# Side-chain edits in a minibinder against an archaeal formiminotransferase domain

A leucine on one of the target's strands lies amid this binding site, with two binder helices converging on it. The target is a formiminotransferase N-terminal subdomain-containing protein from a Candidatus Poseidoniales archaeon, and the binder has 71 residues.

Target sequence: MTSPLVECVPNISEGRDLATIEAIVDAVRSTDGCTVLGVEPDADYHRTVITFAGPPESVVEGAIALIEASVAMLDMRQHSGEHPRLGVVDVCPFIPLRDVSMEACADMARTVVARLAERGDIPLFPVRCCSVVR

Starting binder: QSELEQLRYQFGAIYRGARFNGEKLDYGDLDYDEVMKEDLSEEEEKELIKKIKIFFEKNKDNKIVKIILGN

Folding the sequences together gives this model.
Amino acid sequence: MTSPLVECVPNISEGRDLATIEAIVDAVRSTDGCTVLGVEPDADYHRTVITFAGPPESVVEGAIALIEASVAMLDMRQHSGEHPRLGVVDVCPFIPLRDVSMEACADMARTVVARLAERGDIPLFPVRCCSVVR
Amino acid sequence: QSELEQLRYQFGAIYRGARFNGEKLDYGDLDYDEVMKEDLSEEEEKELIKKIKIFFEKNKDNKIVKIILGN
Repeated sequence: MTSPLVECVPNISEGRDLATIEAIVDAVRSTDGCTVLGVEPDADYHRTVITFAGPPESVVEGAIALIEASVAMLDMRQHSGEHPRLGVVDVCPFIPLRDVSMEACADMARTVVARLAERGDIPLFPVRCCSVVR
Repeated sequence: QSELEQLRYQFGAIYRGARFNGEKLDYGDLDYDEVMKEDLSEEEEKELIKKIKIFFEKNKDNKIVKIILGN
């Protein structure tokens, strides 16, 4: 009997400060059930792709932890303030790897957004579940 | 969700995970672009599914593969 497994592939707006990147990644590592599979900084695009996986409930918590750490640690002044489409986490797709439906992944994305909105002191980010990921 | 779609997600996760962790996998003749090629005939899909499963079996002892496939 296998357990459900979901992959999450957030992109954070820091590709150069490795200490900051590692601190954000550590928020995921510290979330029970989450396994970090990759950290890919890109200094030219000033972005880092972080890949982690785990059971759906764990991945929801890991995504929230990563977003909260990103907001706390990244300098928002480098982005346009009027229409902040350039958030600290631009994309956060949830990918069904094993025993999880696409609909469940969409619900996970909605759960993350709802939980962040309840905080009230964290800027809202577009967090999207993309069903097609290479 | 079709069987091929699920295998593609698993293959992609294995591909990225192995690359990021310096793991060497035996791809044989299979590559990423072939796995993700769209508009396959029914026969092409069947053959691709078979190739992906062979790749999974060849690499079943790899730590990234174990994580993704639940070995």

The leucine is the target's Leu97. Binder helix 1 runs from the target's Ile95 and Pro96, past Leu97, to Glu7 and the strand carrying Leu37 to Glu40. Helix 4 meets Leu97 and forms backbone hydrogen bonds with the target's Arg98.

All structures and binding changes come from a computational model, and none is measured. Each variant is built on, and compared with, the best design so far, called the working design.

## 1. Y32F and L69Q

When Y32F and L69Q are introduced, the predicted complex is about as tight as before. Binder position 32, in helix 2, has no steady target contact with either ring. In helix 4, Leu69 grazes the target's Arg98, and Gln69 grazes Arg98 and Thr2. Both positions appear peripheral, and neither edit is kept.

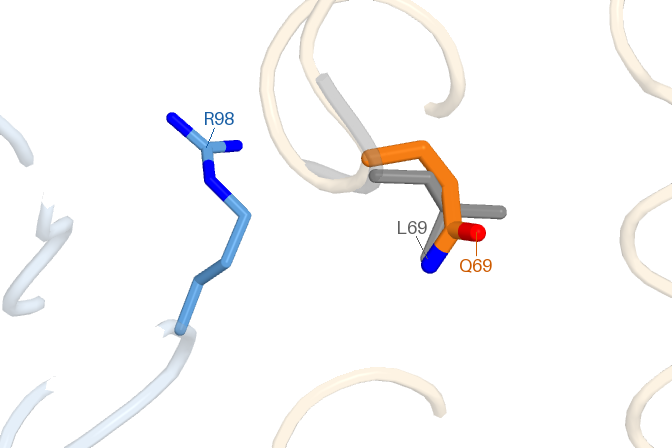
L69Q beside Arg98, with the old side chain gray, the new one orange and target residues blue. Throughout, dashed lines are the polar contacts of just the one model drawn; the text counts only contacts that most of the models share.

## 2. Q10M

When Q10M is modeled, the complex is destabilized. Gln10, in helix 1, hydrogen-bonds to the backbone of the target's Leu97, whereas the methionine variant cannot be placed reliably. Methionine has similar reach but no amide, so loss of that bond is a plausible cause. Gln10 stays.

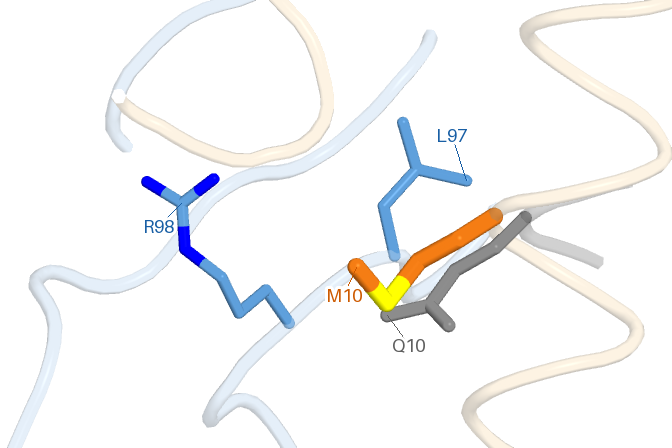
Q10M with the target's Leu97 and Arg98.

## 3. F20Y

The helix 1 edit F20Y is predicted to leave binding essentially as is. Phe20 lies against the target's Leu37, Gly38 and Glu40. Tyr20 keeps Gly38 and Glu40 and adds a hydrogen bond to Glu40, but leaves Leu37. The polar gain may offset the lost packing, and the edit is not adopted.

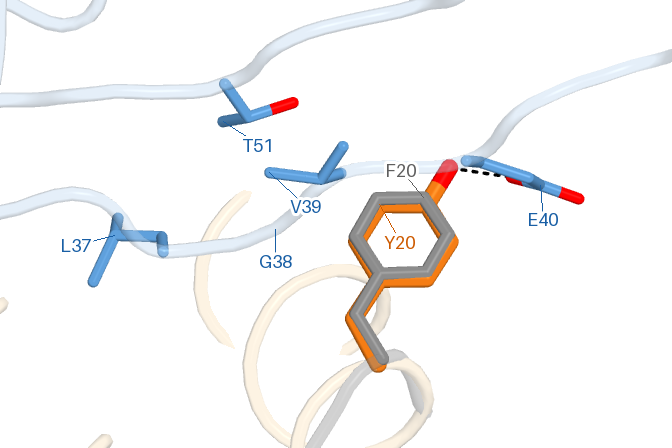
F20Y beside the target's Leu37, Gly38 and Glu40.

## 4. I68L

Predicted binding under I68L is impaired. Ile68, in helix 4, rests on the target's Leu97 and makes a backbone hydrogen bond to Arg98. With leucine, the binder's position is uncertain. These side chains are isomers, which suggests that the fit depends on branching as well as hydrophobicity. Ile68 is retained.

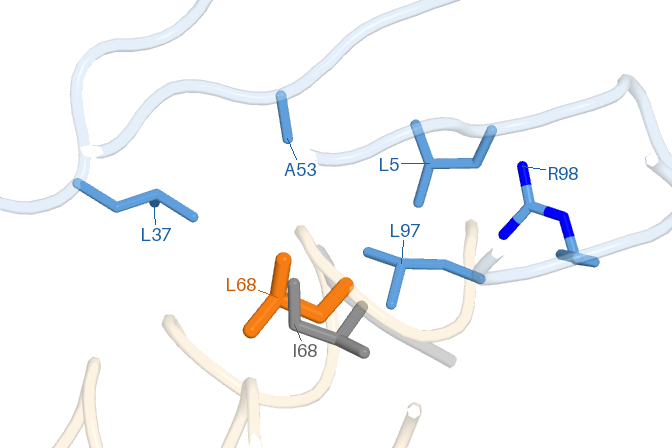
I68L with the target's Leu5, Leu37, Leu97 and Arg98.

## 5. G17R and F20K

Computed affinity after G17R and F20K stands far below that of the working design. In helix 1, Gly17 just reaches the target's Leu37, and Phe20 covers Leu37, Gly38 and Glu40. The variant has no dependable docking arrangement. Long, charged side chains may crowd this strand despite the nearby acid, although neither edit can be blamed alone. Both are dropped.

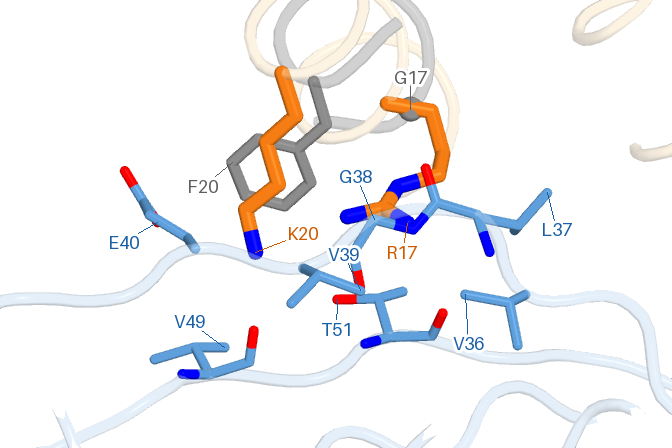
F20K and G17R near the target's Leu37 to Glu40, with the variant laid onto the earlier design's pose.

## 6. I67V

When I67V is introduced, the predicted complex is weaker. Ile67, in helix 4, bonds to the target's Arg98 through its backbone, and the valine variant does not settle into a clear position. Valine could make the same bond, so the contacts do not explain the loss. The larger side chain may help seat the helix, and it stays.

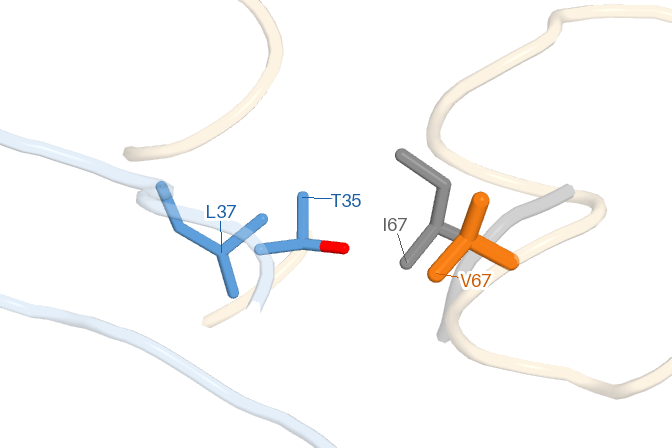
I67V near the target's Thr35 and Leu37.

## 7. A13Q and I67K

When A13Q and I67K are modeled, the complex is strongly destabilized. Ala13, in helix 1, presses against the target's Leu97, and Ile67 bonds to Arg98. Neither replacement can be located with confidence. Longer, polar side chains probably suit this nonpolar region poorly, but their effects cannot be separated. The pair is discarded.

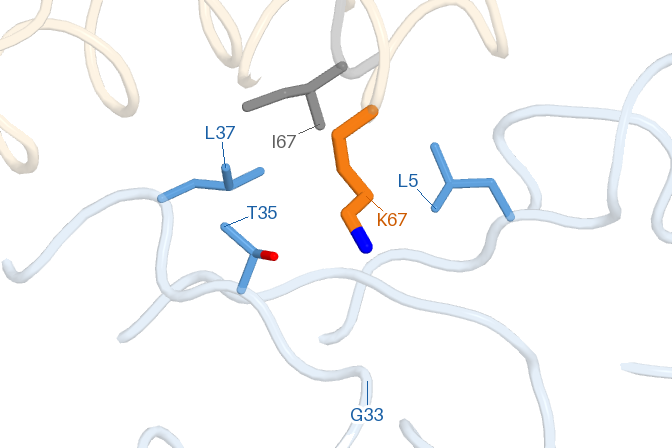
I67K near the target's Leu5, Thr35 and Leu37.

## 8. Q1N and Q6K

The N-terminal edits Q1N and Q6K are predicted to leave binding much as it is. Gln1, in a loop, brushes the target's Pro96, Val100 and Met102, while Asn1 has no lasting contact. Gln6, in helix 1, skims the target's Leu97 to Asp99, and Lys6 only Leu97. Such faint contacts apparently cost little to lose. Neither edit is kept.

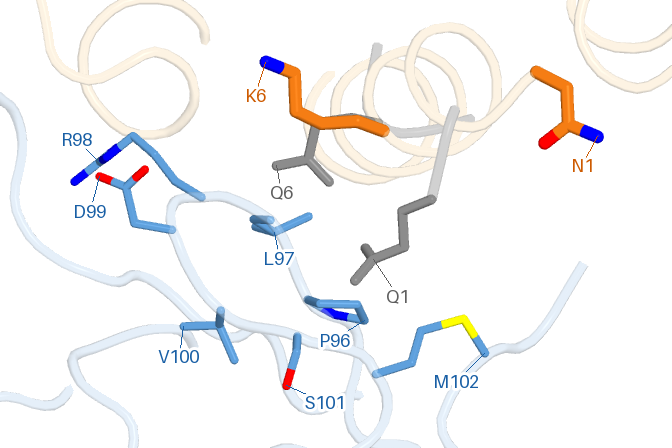
Q6K and Q1N beside the target's Pro96 to Met102.

## 9. F20A

Predicted binding under F20A is greatly improved. Ala20 still sits against the target's Gly38 and Glu40 but gives up the ring's contact with Leu37, so added contact at this position does not explain the gain. One inference is that a methyl group lets helix 1 lie more comfortably on the strand than phenylalanine or tyrosine does. This variant becomes the working design.

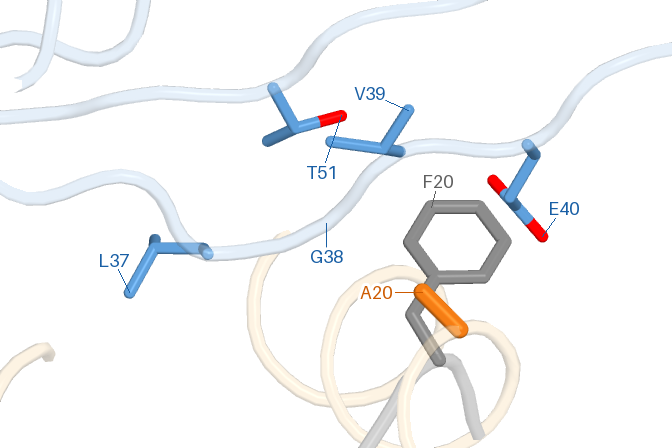
F20A facing the target's Leu37, Gly38 and Glu40.

## 10. E5Q

Computed affinity after E5Q stands about level with that of the working design. Glu5, in helix 1, lightly touches the target's Met102, and Gln5 instead brushes Arg134. The charge seems to matter little at this edge of the interface. Glu5 remains.

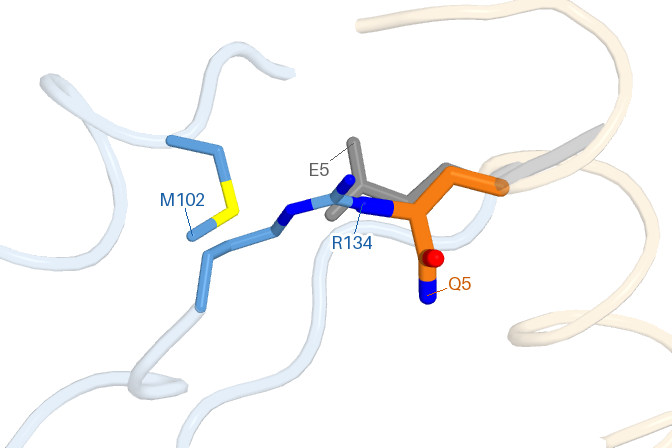
E5Q with the target's Met102 and Arg134.

## 11. A13G and A20E

When A13G and A20E are introduced, the predicted complex is much weaker. Ala13 contacts the target's Leu97, and Ala20 its Gly38 and Glu40, but the variant yields no trustworthy placement. Glycine removes a packing methyl group and tends to loosen helices, while glutamate brings bulk and like charge toward Glu40. Either could contribute, and both alanines stay.

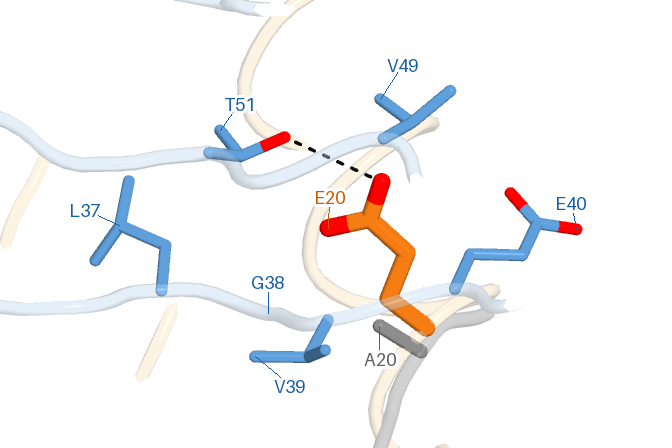
A20E near the target's Leu37, Gly38 and Glu40.

## 12. A13F

When A13F is modeled, the complex is destabilized. Ala13 packs only against the target's Leu97, whereas Phe13 also reaches Glu7, Leu37 and Ala53. Elsewhere, the binder's Ile64 gains contact with Leu37, but its Ala20 leaves the target's Gly38. The ring may wedge helix 1 out of position, outweighing the extra packing. The edit is rejected.

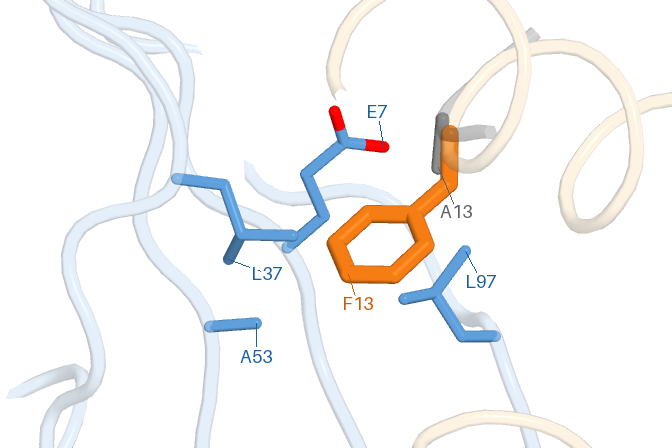
A13F among the target's Glu7, Leu37, Ala53 and Leu97.

## 13. Q10W

The helix 1 edit Q10W is predicted to weaken binding greatly. Trp10 preserves the hydrogen bond to the target's Leu97 backbone and adds packing against that residue. However, the binder's Ile67 loses its backbone bond to the target's Arg98. The bulky indole may displace helix 4, so keeping the local bond appears insufficient. Gln10 is retained.

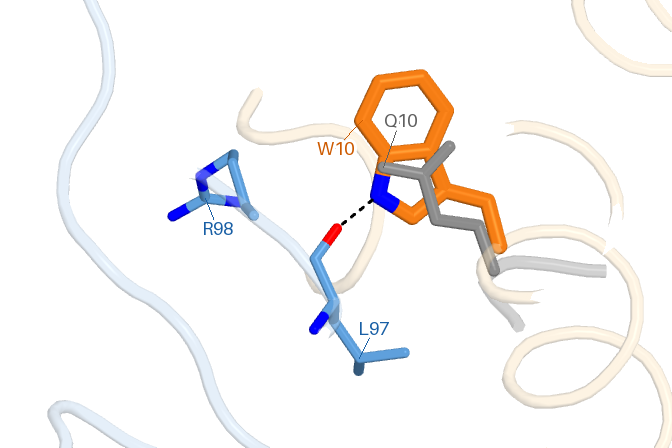
Q10W beside the target's Leu97 and Arg98.

## 14. Q1E

Predicted binding under Q1E is roughly preserved. Gln1 only skirts the target's Pro96, Val100 and Met102, while Glu1 packs against Met102 and hydrogen-bonds to its backbone. These contacts bring no clear benefit, perhaps because a flexible, solvated terminus is costly to fix in place. The edit is not carried forward.

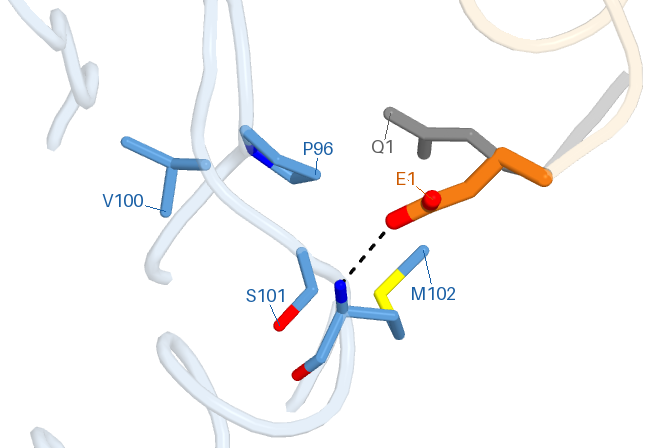
Q1E near the target's Pro96, Val100 and Met102.

## 15. Y32Q

Computed affinity after Y32Q stands close to that of the working design. Tyr32, in helix 2, now makes glancing contact with the target's Arg134, and Gln32 has no persistent partner. As with Y32F, the side chain seems to contribute little to the interface. Tyr32 stays.

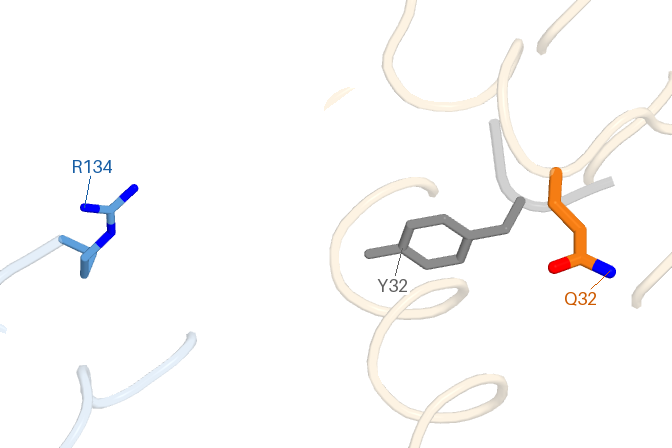
Y32Q with the target's Arg134.

## 16. L69R

When L69R is introduced, the predicted complex is scarcely different. Leu69 grazes the target's Thr2 and Arg98, and Arg69 only Arg98. A positive charge near that arginine carries no evident penalty, probably because the side chain can extend into solvent. Leu69 remains.

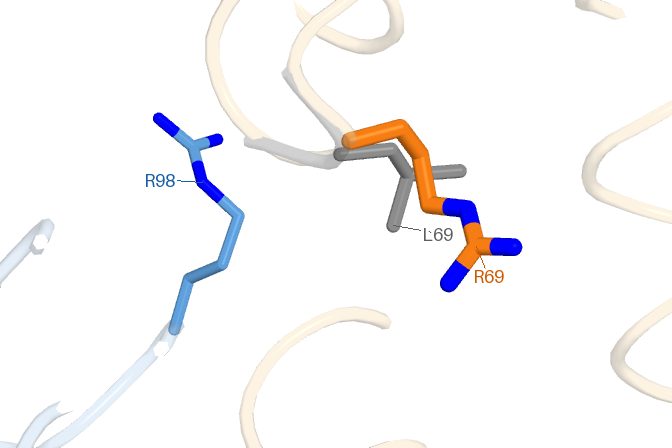
L69R beside the target's Arg98.

## 17. Y9F and G17A

When Y9F and G17A are modeled, the complex is stabilized. Both lie in helix 1. Phe9 packs against the target's Ile95, Pro96 and Met102, just as Tyr9 does in the working design, and Ala17, like Gly17, only brushes Leu37.

The new contacts arise elsewhere. The binder's Gln1 bonds to the target's Val100 backbone and packs against Met102, and its Gln6 bonds to the Pro96 backbone. Phenylalanine may suit the nonpolar patch better, and alanine may steady the helix, but neither effect is isolated. Both edits enter the working design.

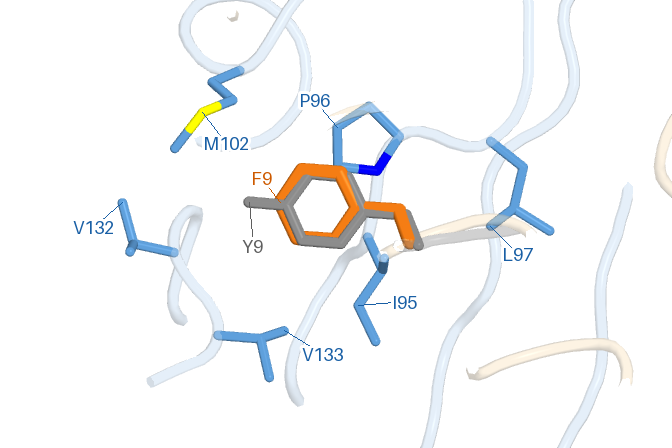
Y9F with the target's Ile95, Pro96, Leu97 and Met102.

## 18. Q1I and Q6M

The N-terminal edits Q1I and Q6M are predicted to weaken binding. Gln1 now hydrogen-bonds to the target backbone at Val100 and Met102, and Gln6 at Pro96 and Leu97. Ile1 instead packs against Pro96, Ser101 and Met102, and Met6 against Pro96 and Leu97. Nonpolar contact apparently fails to replace those bonds, though each edit's share is unknown. Both glutamines stay.

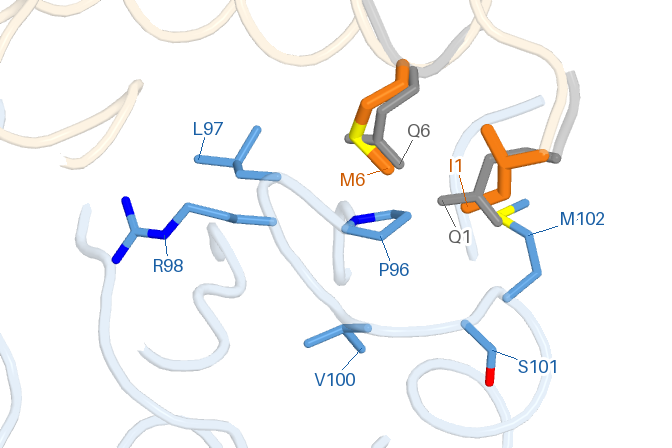
Q1I and Q6M along the target's Pro96 to Met102.

## The final design and what the target favors

The best design overall is variant 17, which carries Y9F, G17A and F20A. Its interface is modeled with confidence, and it is predicted to bind far better than the starting design.

Final binder: QSELEQLRFQFGAIYRAARANGEKLDYGDLDYDEVMKEDLSEEEEKELIKKIKIFFEKNKDNKIVKIILGN

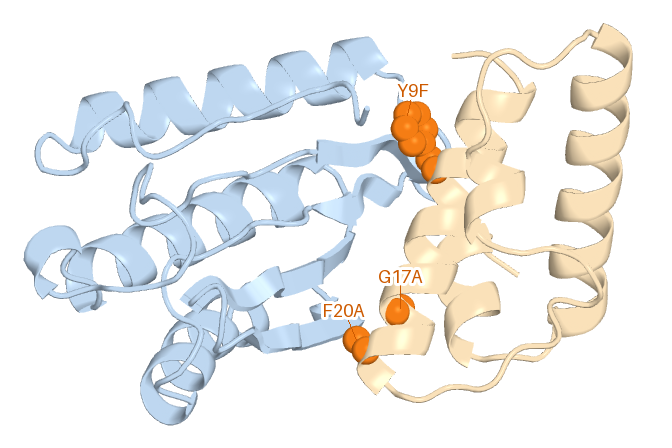
The final complex, with the target pale blue, the binder pale orange and side chains that differ from the start as orange spheres.

The predictions favor a close fit around the target's Leu97: alanine at binder position 13, glutamine at 10, and isoleucine at 67 and 68, whose backbones bond to the target's Arg98. Even conservative edits to these isoleucines are unfavorable. Large rings at 10 or 13 add local packing but cost contacts elsewhere.

Along the target's Leu37 to Glu40, the predictions favor small side chains. Alanine at binder position 20 gives the largest single computed gain, and alanine at 17 accompanies a further one. Variants placing long, charged residues at these positions fare badly, although always with a second edit present. Nearby, the binder's Arg16 and Arg19 form salt bridges with the target's Glu7 and Glu40, respectively, and its Asn21 bonds to the Leu37 backbone. Those binder residues are not tested by edits.

At the target's Ile95 to Met102, the favored arrangement is phenylalanine at binder position 9 on the nonpolar patch, with polar side chains at 1 and 6 bonding to the backbone. Those bonds depend on context, since polar edits there have little effect before variant 17. Binder positions 5, 32 and 69 tolerate the edits tried. Overall, the predictions favor preserving the backbone hydrogen bonds and avoiding bulk where helix 1 lies closest to the target.